# Side-chain replacements in a minibinder against a CutA-like protein

The target is a CutA divalent cation tolerance-like protein from Laurasiatheria, possibly a single domain of it.

Target sequence: MSSQDPRTILDKKLAASVNILPKASSLYFWNGEIEEATEITLLIKTKTSKVHMLSSYVRSVHPFEIPEVFSLPMDQVDVHYLKWLKESMEEH

Starting binder, 64 residues: PPDFAFLIAKLRLDLRRPQPIDVELIVAFPRPDGEPGYLYVRIRIIVEGGEVTVETTVEEVDDN

Computed backbone of the complex, before any changes:
Amino acid sequence: MSSQDPRTILDKKLAASVNILPKASSLYFWNGEIEEATEITLLIKTKTSKVHMLSSYVRSVHPFEIPEVFSLPMDQVDVHYLKWLKESMEEH
Amino acid sequence: PPDFAFLIAKLRLDLRRPQPIDVELIVAFPRPDGEPGYLYVRIRIIVEGGEVTVETTVEEVDDN
Repeated sequence: MSSQDPRTILDKKLAASVNILPKASSLYFWNGEIEEATEITLLIKTKTSKVHMLSSYVRSVHPFEIPEVFSLPMDQVDVHYLKWLKESMEEH
Repeated sequence: PPDFAFLIAKLRLDLRRPQPIDVELIVAFPRPDGEPGYLYVRIRIIVEGGEVTVETTVEEVDDN
């Protein structure tokens, strides 16, 4: 493939903020045993309309097994923070 | 209701893979206070010698 337009990549990657949590251990059952793994968790705040594209992007760059990627709608947001979120995600 | 969501991405690192492991995401943020352009944040996760390092780099892009 030819090179990608940088503006097209921006549309797929837009976020209002990203929290990068410290590495942590996770515990899960696999084949009847408890397994432990190291995880890095990203908390990304973005428009609902961008969630699908961002999810696909994260999955595409993750080099490991199935990444856990899911979303939660924002229900209540402080009015000043909501204004900031809206302004942060405004397109020209 | 707000038109916003949290996207939670849990990146499980397989330390058994050949190292170094170098994973990079680039996220764009609009500049504050109505300034033109975007800030690109490169989030880089590096696994080397069994150690996990997270690096962030902020770049300004003039987007007229």

The site centres on two target strands, around Thr38 to Thr46 and Glu68 to Leu72, with neighbouring helices and loops. The binder's first strand forms backbone hydrogen bonds with both.

All structures and outcomes here are model predictions, not experimental results. Each variant makes two replacements in the running best binder and is compared with it.

## Phe6His/Ile8Trp

Does Phe6His/Ile8Trp raise, lower, or preserve binding to the target?

Result: It roughly preserves predicted binding, so the start remains the running best. On the first strand, histidine keeps phenylalanine's contacts with target Leu43, Lys45 and Met74. Tryptophan keeps isoleucine's partners and adds target Thr41, suggesting room for bulk.

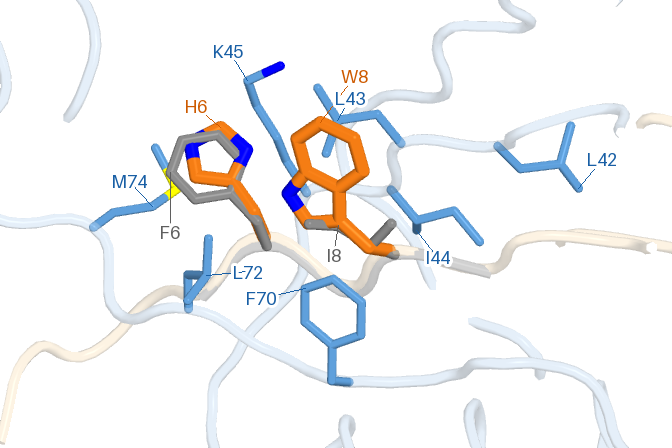
Phe6His and Ile8Trp near target Leu43, Lys45 and Phe70, with old side chains gray, new ones orange and target residues blue. The close-ups each come from a single predicted structure, whose polar contacts are dashed; the text follows the consensus of the predictions, so the two can differ.

## Ile8Met/Phe29Tyr

What does Ile8Met/Phe29Tyr do to binding?

Result: It impairs modelled binding. Methionine loses side-chain contact with target Phe70 and Leu72. On the second strand, phenylalanine covers target Ala15 through Val18, whereas tyrosine touches only Ala16. Either loss could matter.

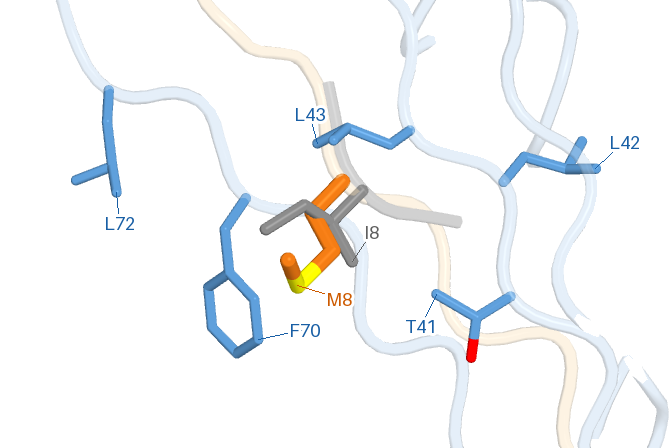
Ile8Met beside target Leu43, Phe70 and Leu72.

## Phe6Tyr/Arg12Leu

How would Phe6Tyr/Arg12Leu change engagement with the target?

Result: It greatly weakens predicted engagement, leaving no reliable pose. Leucine cannot reproduce arginine's salt bridge to target Glu68, and tyrosine adds a hydroxyl to a ring that previously lies against target Leu43 and Met74. Their effects cannot be separated.

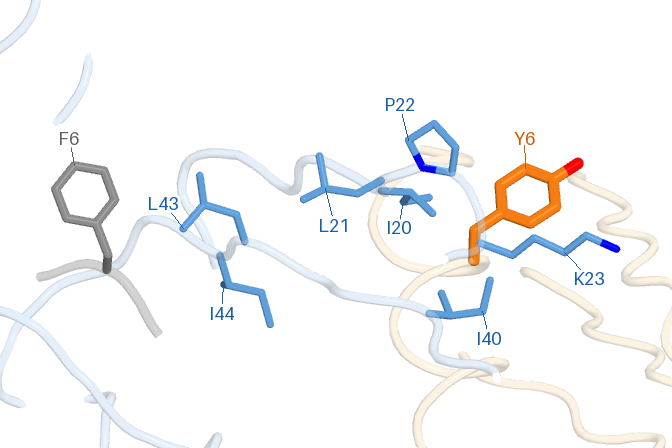
Phe6Tyr, laid onto the earlier design's pose, with target Ile20, Ile40 and Leu43.

## Phe4Val/Leu7His

Consider Phe4Val/Leu7His. Does it raise, lower, or preserve binding?

Result: Computed binding is roughly preserved, and the running best stays. Valine retains target Met74, Leu82 and Leu85 from phenylalanine's broader patch. Histidine takes leucine's place among target Ile44, Leu54, Ser55 and Val69. A new salt bridge between binder Asp3 and target Lys86 may offset lost packing.

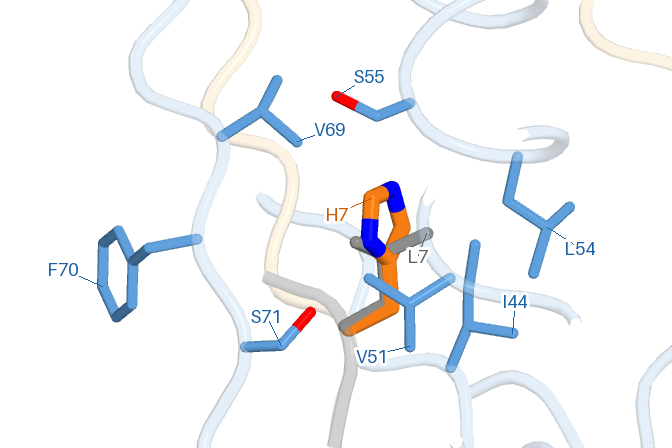
Leu7His among target Ile44, Leu54, Ser55 and Val69.

## Ala9Lys/Val27Ala

What effect does Ala9Lys/Val27Ala have on binding?

Result: It severely impairs predicted binding, and the binder cannot be placed with confidence. Lysine puts a long, charged side chain where alanine pairs with the backbone of target Leu42, probably crowding a nonpolar region. Shortening binder Val27 may also cost its packing against target Ala15 and Val18.

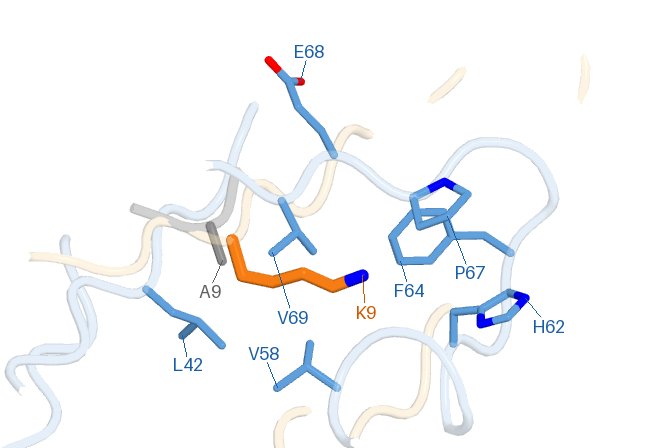
Ala9Lys near target Leu42, Val58 and Val69.

## Leu7Lys/Phe29Gln

How would Leu7Lys/Phe29Gln change engagement?

Result: Modelled engagement weakens sharply, with no dependable complex. Burying lysine in leucine's place among target Ile44, Leu54 and Val69 is probably costly, whereas the tolerated histidine can stay neutral. Glutamine also removes the ring covering target Ala15 through Val18.

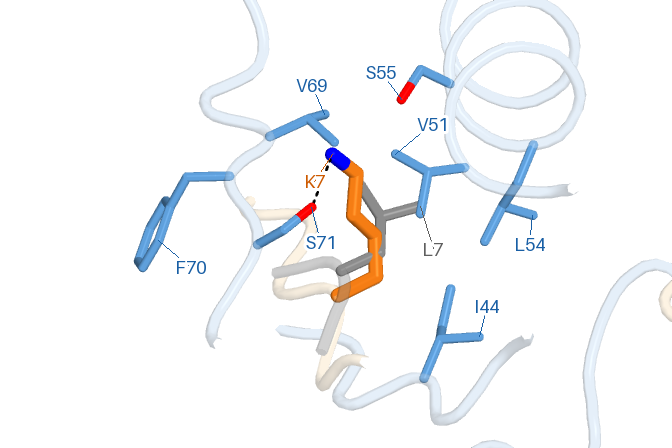
Leu7Lys among target Ile44, Leu54 and Val69.

## Asp14Trp/Thr56Tyr

Does Asp14Trp/Thr56Tyr raise, lower, or preserve binding?

Result: It lowers predicted binding. In a binder loop, tryptophan gives up aspartate's contact with target Phe64. On the fourth strand, threonine grazes target Ile20, while tyrosine meets Leu72 and hydrogen-bonds to the Pro73 backbone. The pose shifts and the first strand loses some contacts, perhaps outweighing those gains.

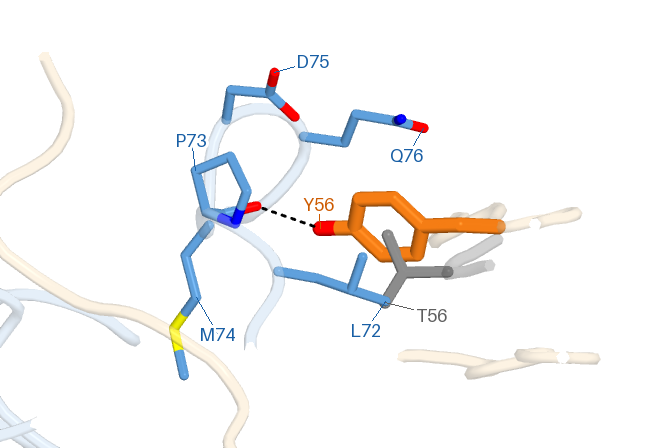
Thr56Tyr near target Leu72 and Pro73, with the old binder laid onto the new pose.

## Phe6Val/Leu15Thr

What does Phe6Val/Leu15Thr do to binding?

Result: It enhances computed binding and becomes the running best. Valine keeps the contacts with target Leu43, Lys45 and Met74, and its branched shape suits a strand. Threonine has no lasting target contact and replaces a loop leucine that only brushes target Thr38, possibly reducing exposed nonpolar surface. Neither effect is isolated.

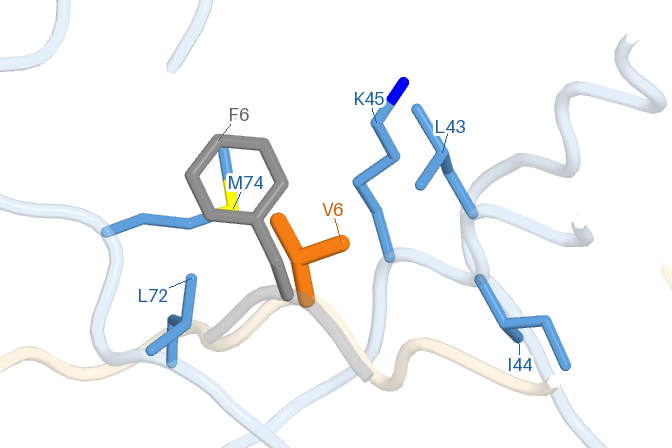
Phe6Val beside target Leu43, Lys45 and Met74.

## Ala5Tyr/Leu25Trp

How would Ala5Tyr/Leu25Trp alter engagement?

Result: It greatly weakens predicted engagement. Tyrosine keeps alanine's backbone bond and adds contacts including target Val51 and Pro73. Tryptophan trades leucine's partners, target Val18 and Ile44, for Leu42, Val58 and Val61. The contacts alone do not explain the drop, though two large rings may strain the fit.

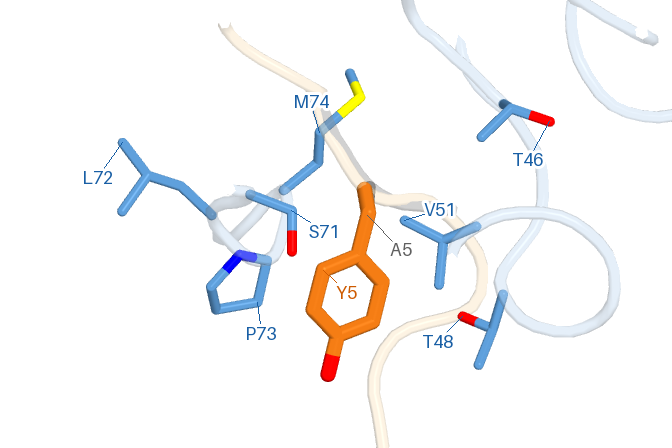
Ala5Tyr near target Thr48, Val51 and Pro73.

## Asp3Leu/Ile45Phe

Consider Asp3Leu/Ile45Phe. Does binding rise, fall, or hold?

Result: Predicted binding rises, and both replacements carry forward. Leucine keeps aspartate's backbone bonds to target Thr48 and adds packing against Lys86. On the third strand, phenylalanine retains target Leu42 and exchanges Ile20 for Ile40. Better nonpolar packing at either position could explain the gain.

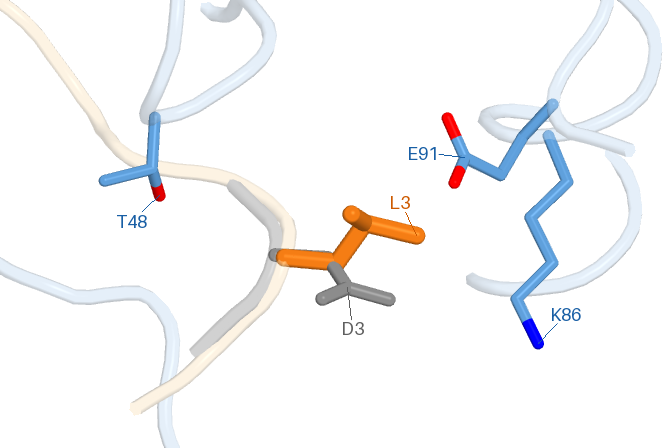
Asp3Leu beside target Thr48 and Lys86.

## Pro2Asn/Lys10Val

What does Pro2Asn/Lys10Val do to binding?

Result: It leaves modelled binding about unchanged and is not kept. Asparagine preserves proline's contacts with target Thr48, Pro73 and Met74. Valine loses lysine's salt bridge to target Glu68 but keeps the backbone pairing, suggesting that the charge is dispensable.

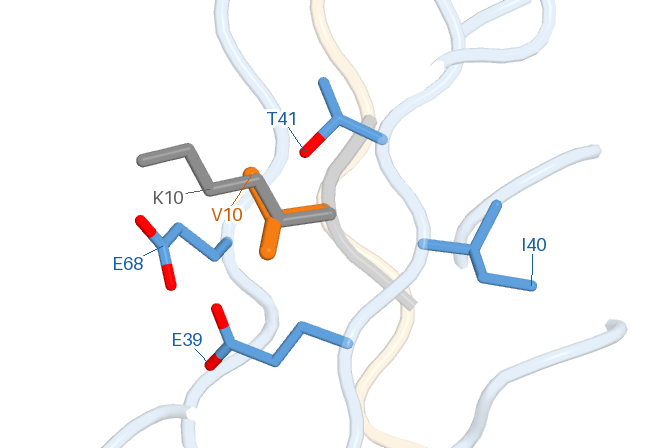
Lys10Val near target Glu39, Thr41 and Glu68.

## Val6Glu/Ala9Val

How would Val6Glu/Ala9Val change engagement?

Result: Expected engagement is much the same, so the running best stands. Glutamate exchanges packing against target Leu43 and Met74 for a salt bridge with Lys45. Binder Val9 newly reaches target Val58 and Val69, so a modest nonpolar side chain appears to fit there.

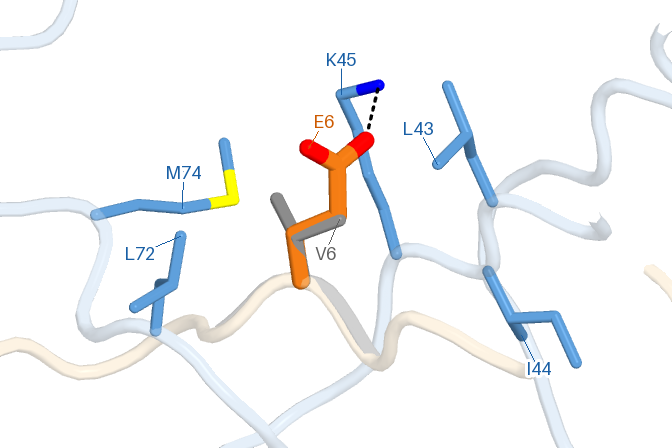
Val6Glu beside target Leu43, Lys45 and Met74.

## Lys10Asn/Pro30Val

Does Lys10Asn/Pro30Val raise, lower, or preserve binding?

Result: It approximately preserves predicted binding and is set aside. Asparagine hydrogen-bonds to target Thr41 and Glu68, plausibly standing in for lysine's salt bridge. Valine keeps proline's contact with target Glu87 but loses Trp84 and Ser88.

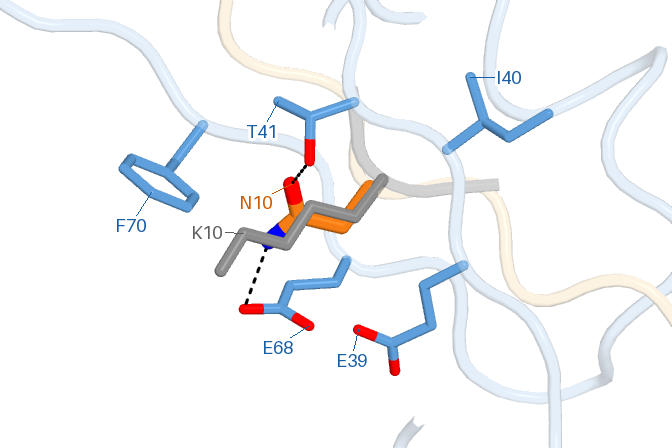
Lys10Asn near target Thr41 and Glu68.

## Leu11Phe/Asp22Ile

What effect does Leu11Phe/Asp22Ile have on binding?

Result: It impairs computed binding. Phenylalanine keeps leucine's contacts with target Leu42 and His62 and adds Val58. Isoleucine loses aspartate's faint contact with target Tyr57 and Val61. The salt bridge from binder Glu24 to target Lys13 also disappears, which may contribute.

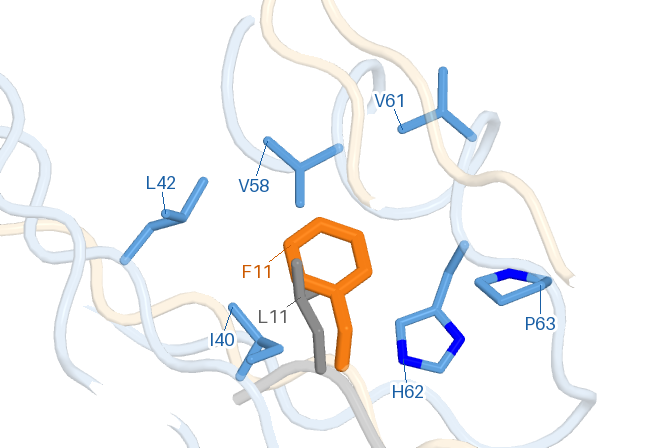
Leu11Phe among target Leu42, Val58 and His62.

## Pro2Met/Val27Thr

How would Pro2Met/Val27Thr alter engagement?

Result: Predicted engagement becomes far weaker. Methionine swaps proline's contact with target Met74 for Asp75, while threonine, like valine, only skims the region around target Ala15. These small changes do not explain so large a loss, although a more polar residue might disturb the binder's second strand.

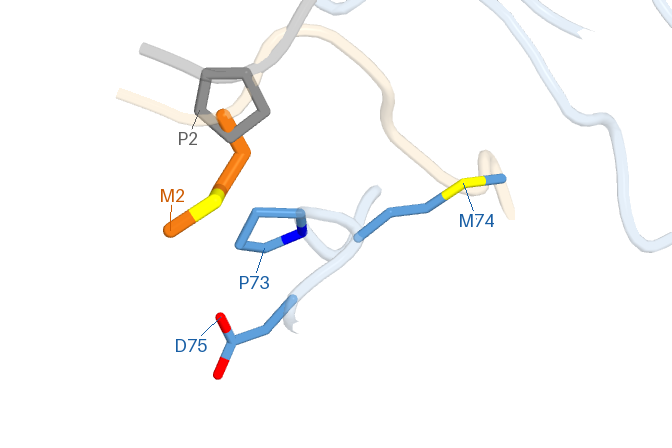
Pro2Met beside target Pro73, Met74 and Asp75.

## Ile8Lys/Val54Trp

Consider Ile8Lys/Val54Trp. Does it raise, lower, or preserve binding?

Result: It roughly preserves modelled binding and is not carried forward. Lysine trades target Leu72 for Thr41 but still lies against Leu43 and Phe70, presumably using its hydrocarbon stem. On the fourth strand, tryptophan keeps target Ile20 and adds Ile40, while binder Phe45 loses target Leu42.

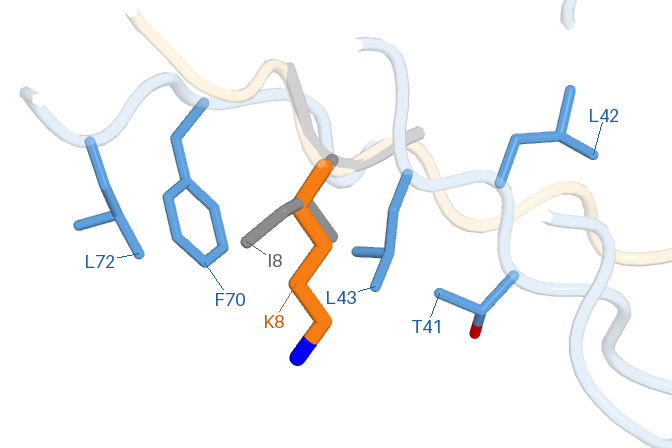
Ile8Lys near target Thr41, Leu43 and Phe70.

## Leu11Phe/Asp63Leu

What does Leu11Phe/Asp63Leu do to binding?

Result: It enhances predicted binding and becomes the running best. Phenylalanine keeps target Leu42 and exchanges His62 for Val61 and Pro67. In the binder's tail, leucine reaches target Leu10, where aspartate has no stable contact. Leu11Phe fares worse on the same background with Asp22Ile, so the accompanying replacement seems to decide the difference.

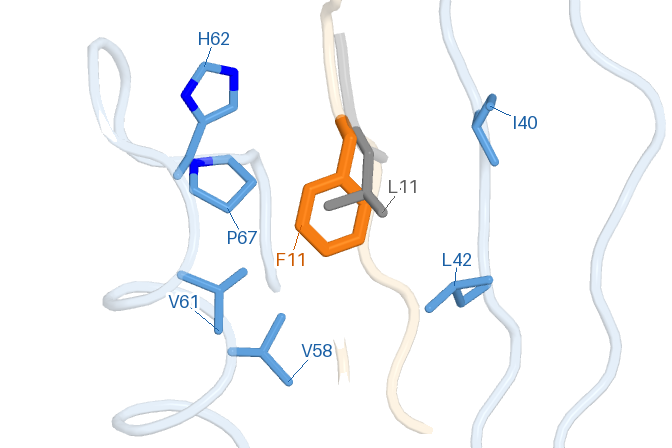
Leu11Phe among target Leu42, Val61 and Pro67.

## Asp3Leu/Phe6Val/Leu11Phe/Leu15Thr/Ile45Phe/Asp63Leu

The overall best design carries these six replacements. It ranks far above the start, with a confidently predicted interface.

Final sequence: PPLFAVLIAKFRLDTRRPQPIDVELIVAFPRPDGEPGYLYVRIRFIVEGGEVTVETTVEEVDLN

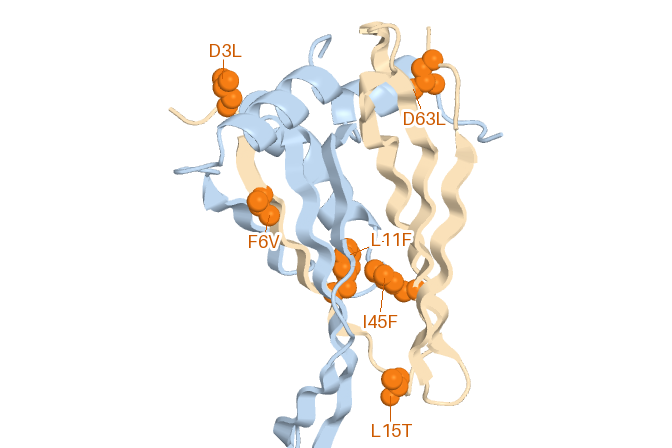
The final complex, with the target pale blue, the binder pale orange and side chains differing from the start as orange spheres.

## What this target wants

The predictions favor a binder whose residues 3 to 13 pair through their backbone with both target strands. Mostly nonpolar side chains support this pairing: binder Phe4 against target Met74 and Leu85, binder Leu7 against target Ile44 and Val69, and binder Val6 and Ile8 over target Leu43. Binder position 9 suits alanine or valine, and position 11 leucine or phenylalanine. Positions 6, 8 and 10 tolerate some polar or charged residues.

The predictions also favor designs with binder Leu3 against target Lys86, binder Phe45 against target Ile40 and Leu42, and binder Leu63 against target Leu10, along with polar threonine at binder position 15.

They disfavor binders with lysine at 7 or 9, large rings at both 5 and 25, leucine in place of Arg12, or alanine or threonine in place of Val27. Because the replacements come in pairs, each single-position preference remains an inference.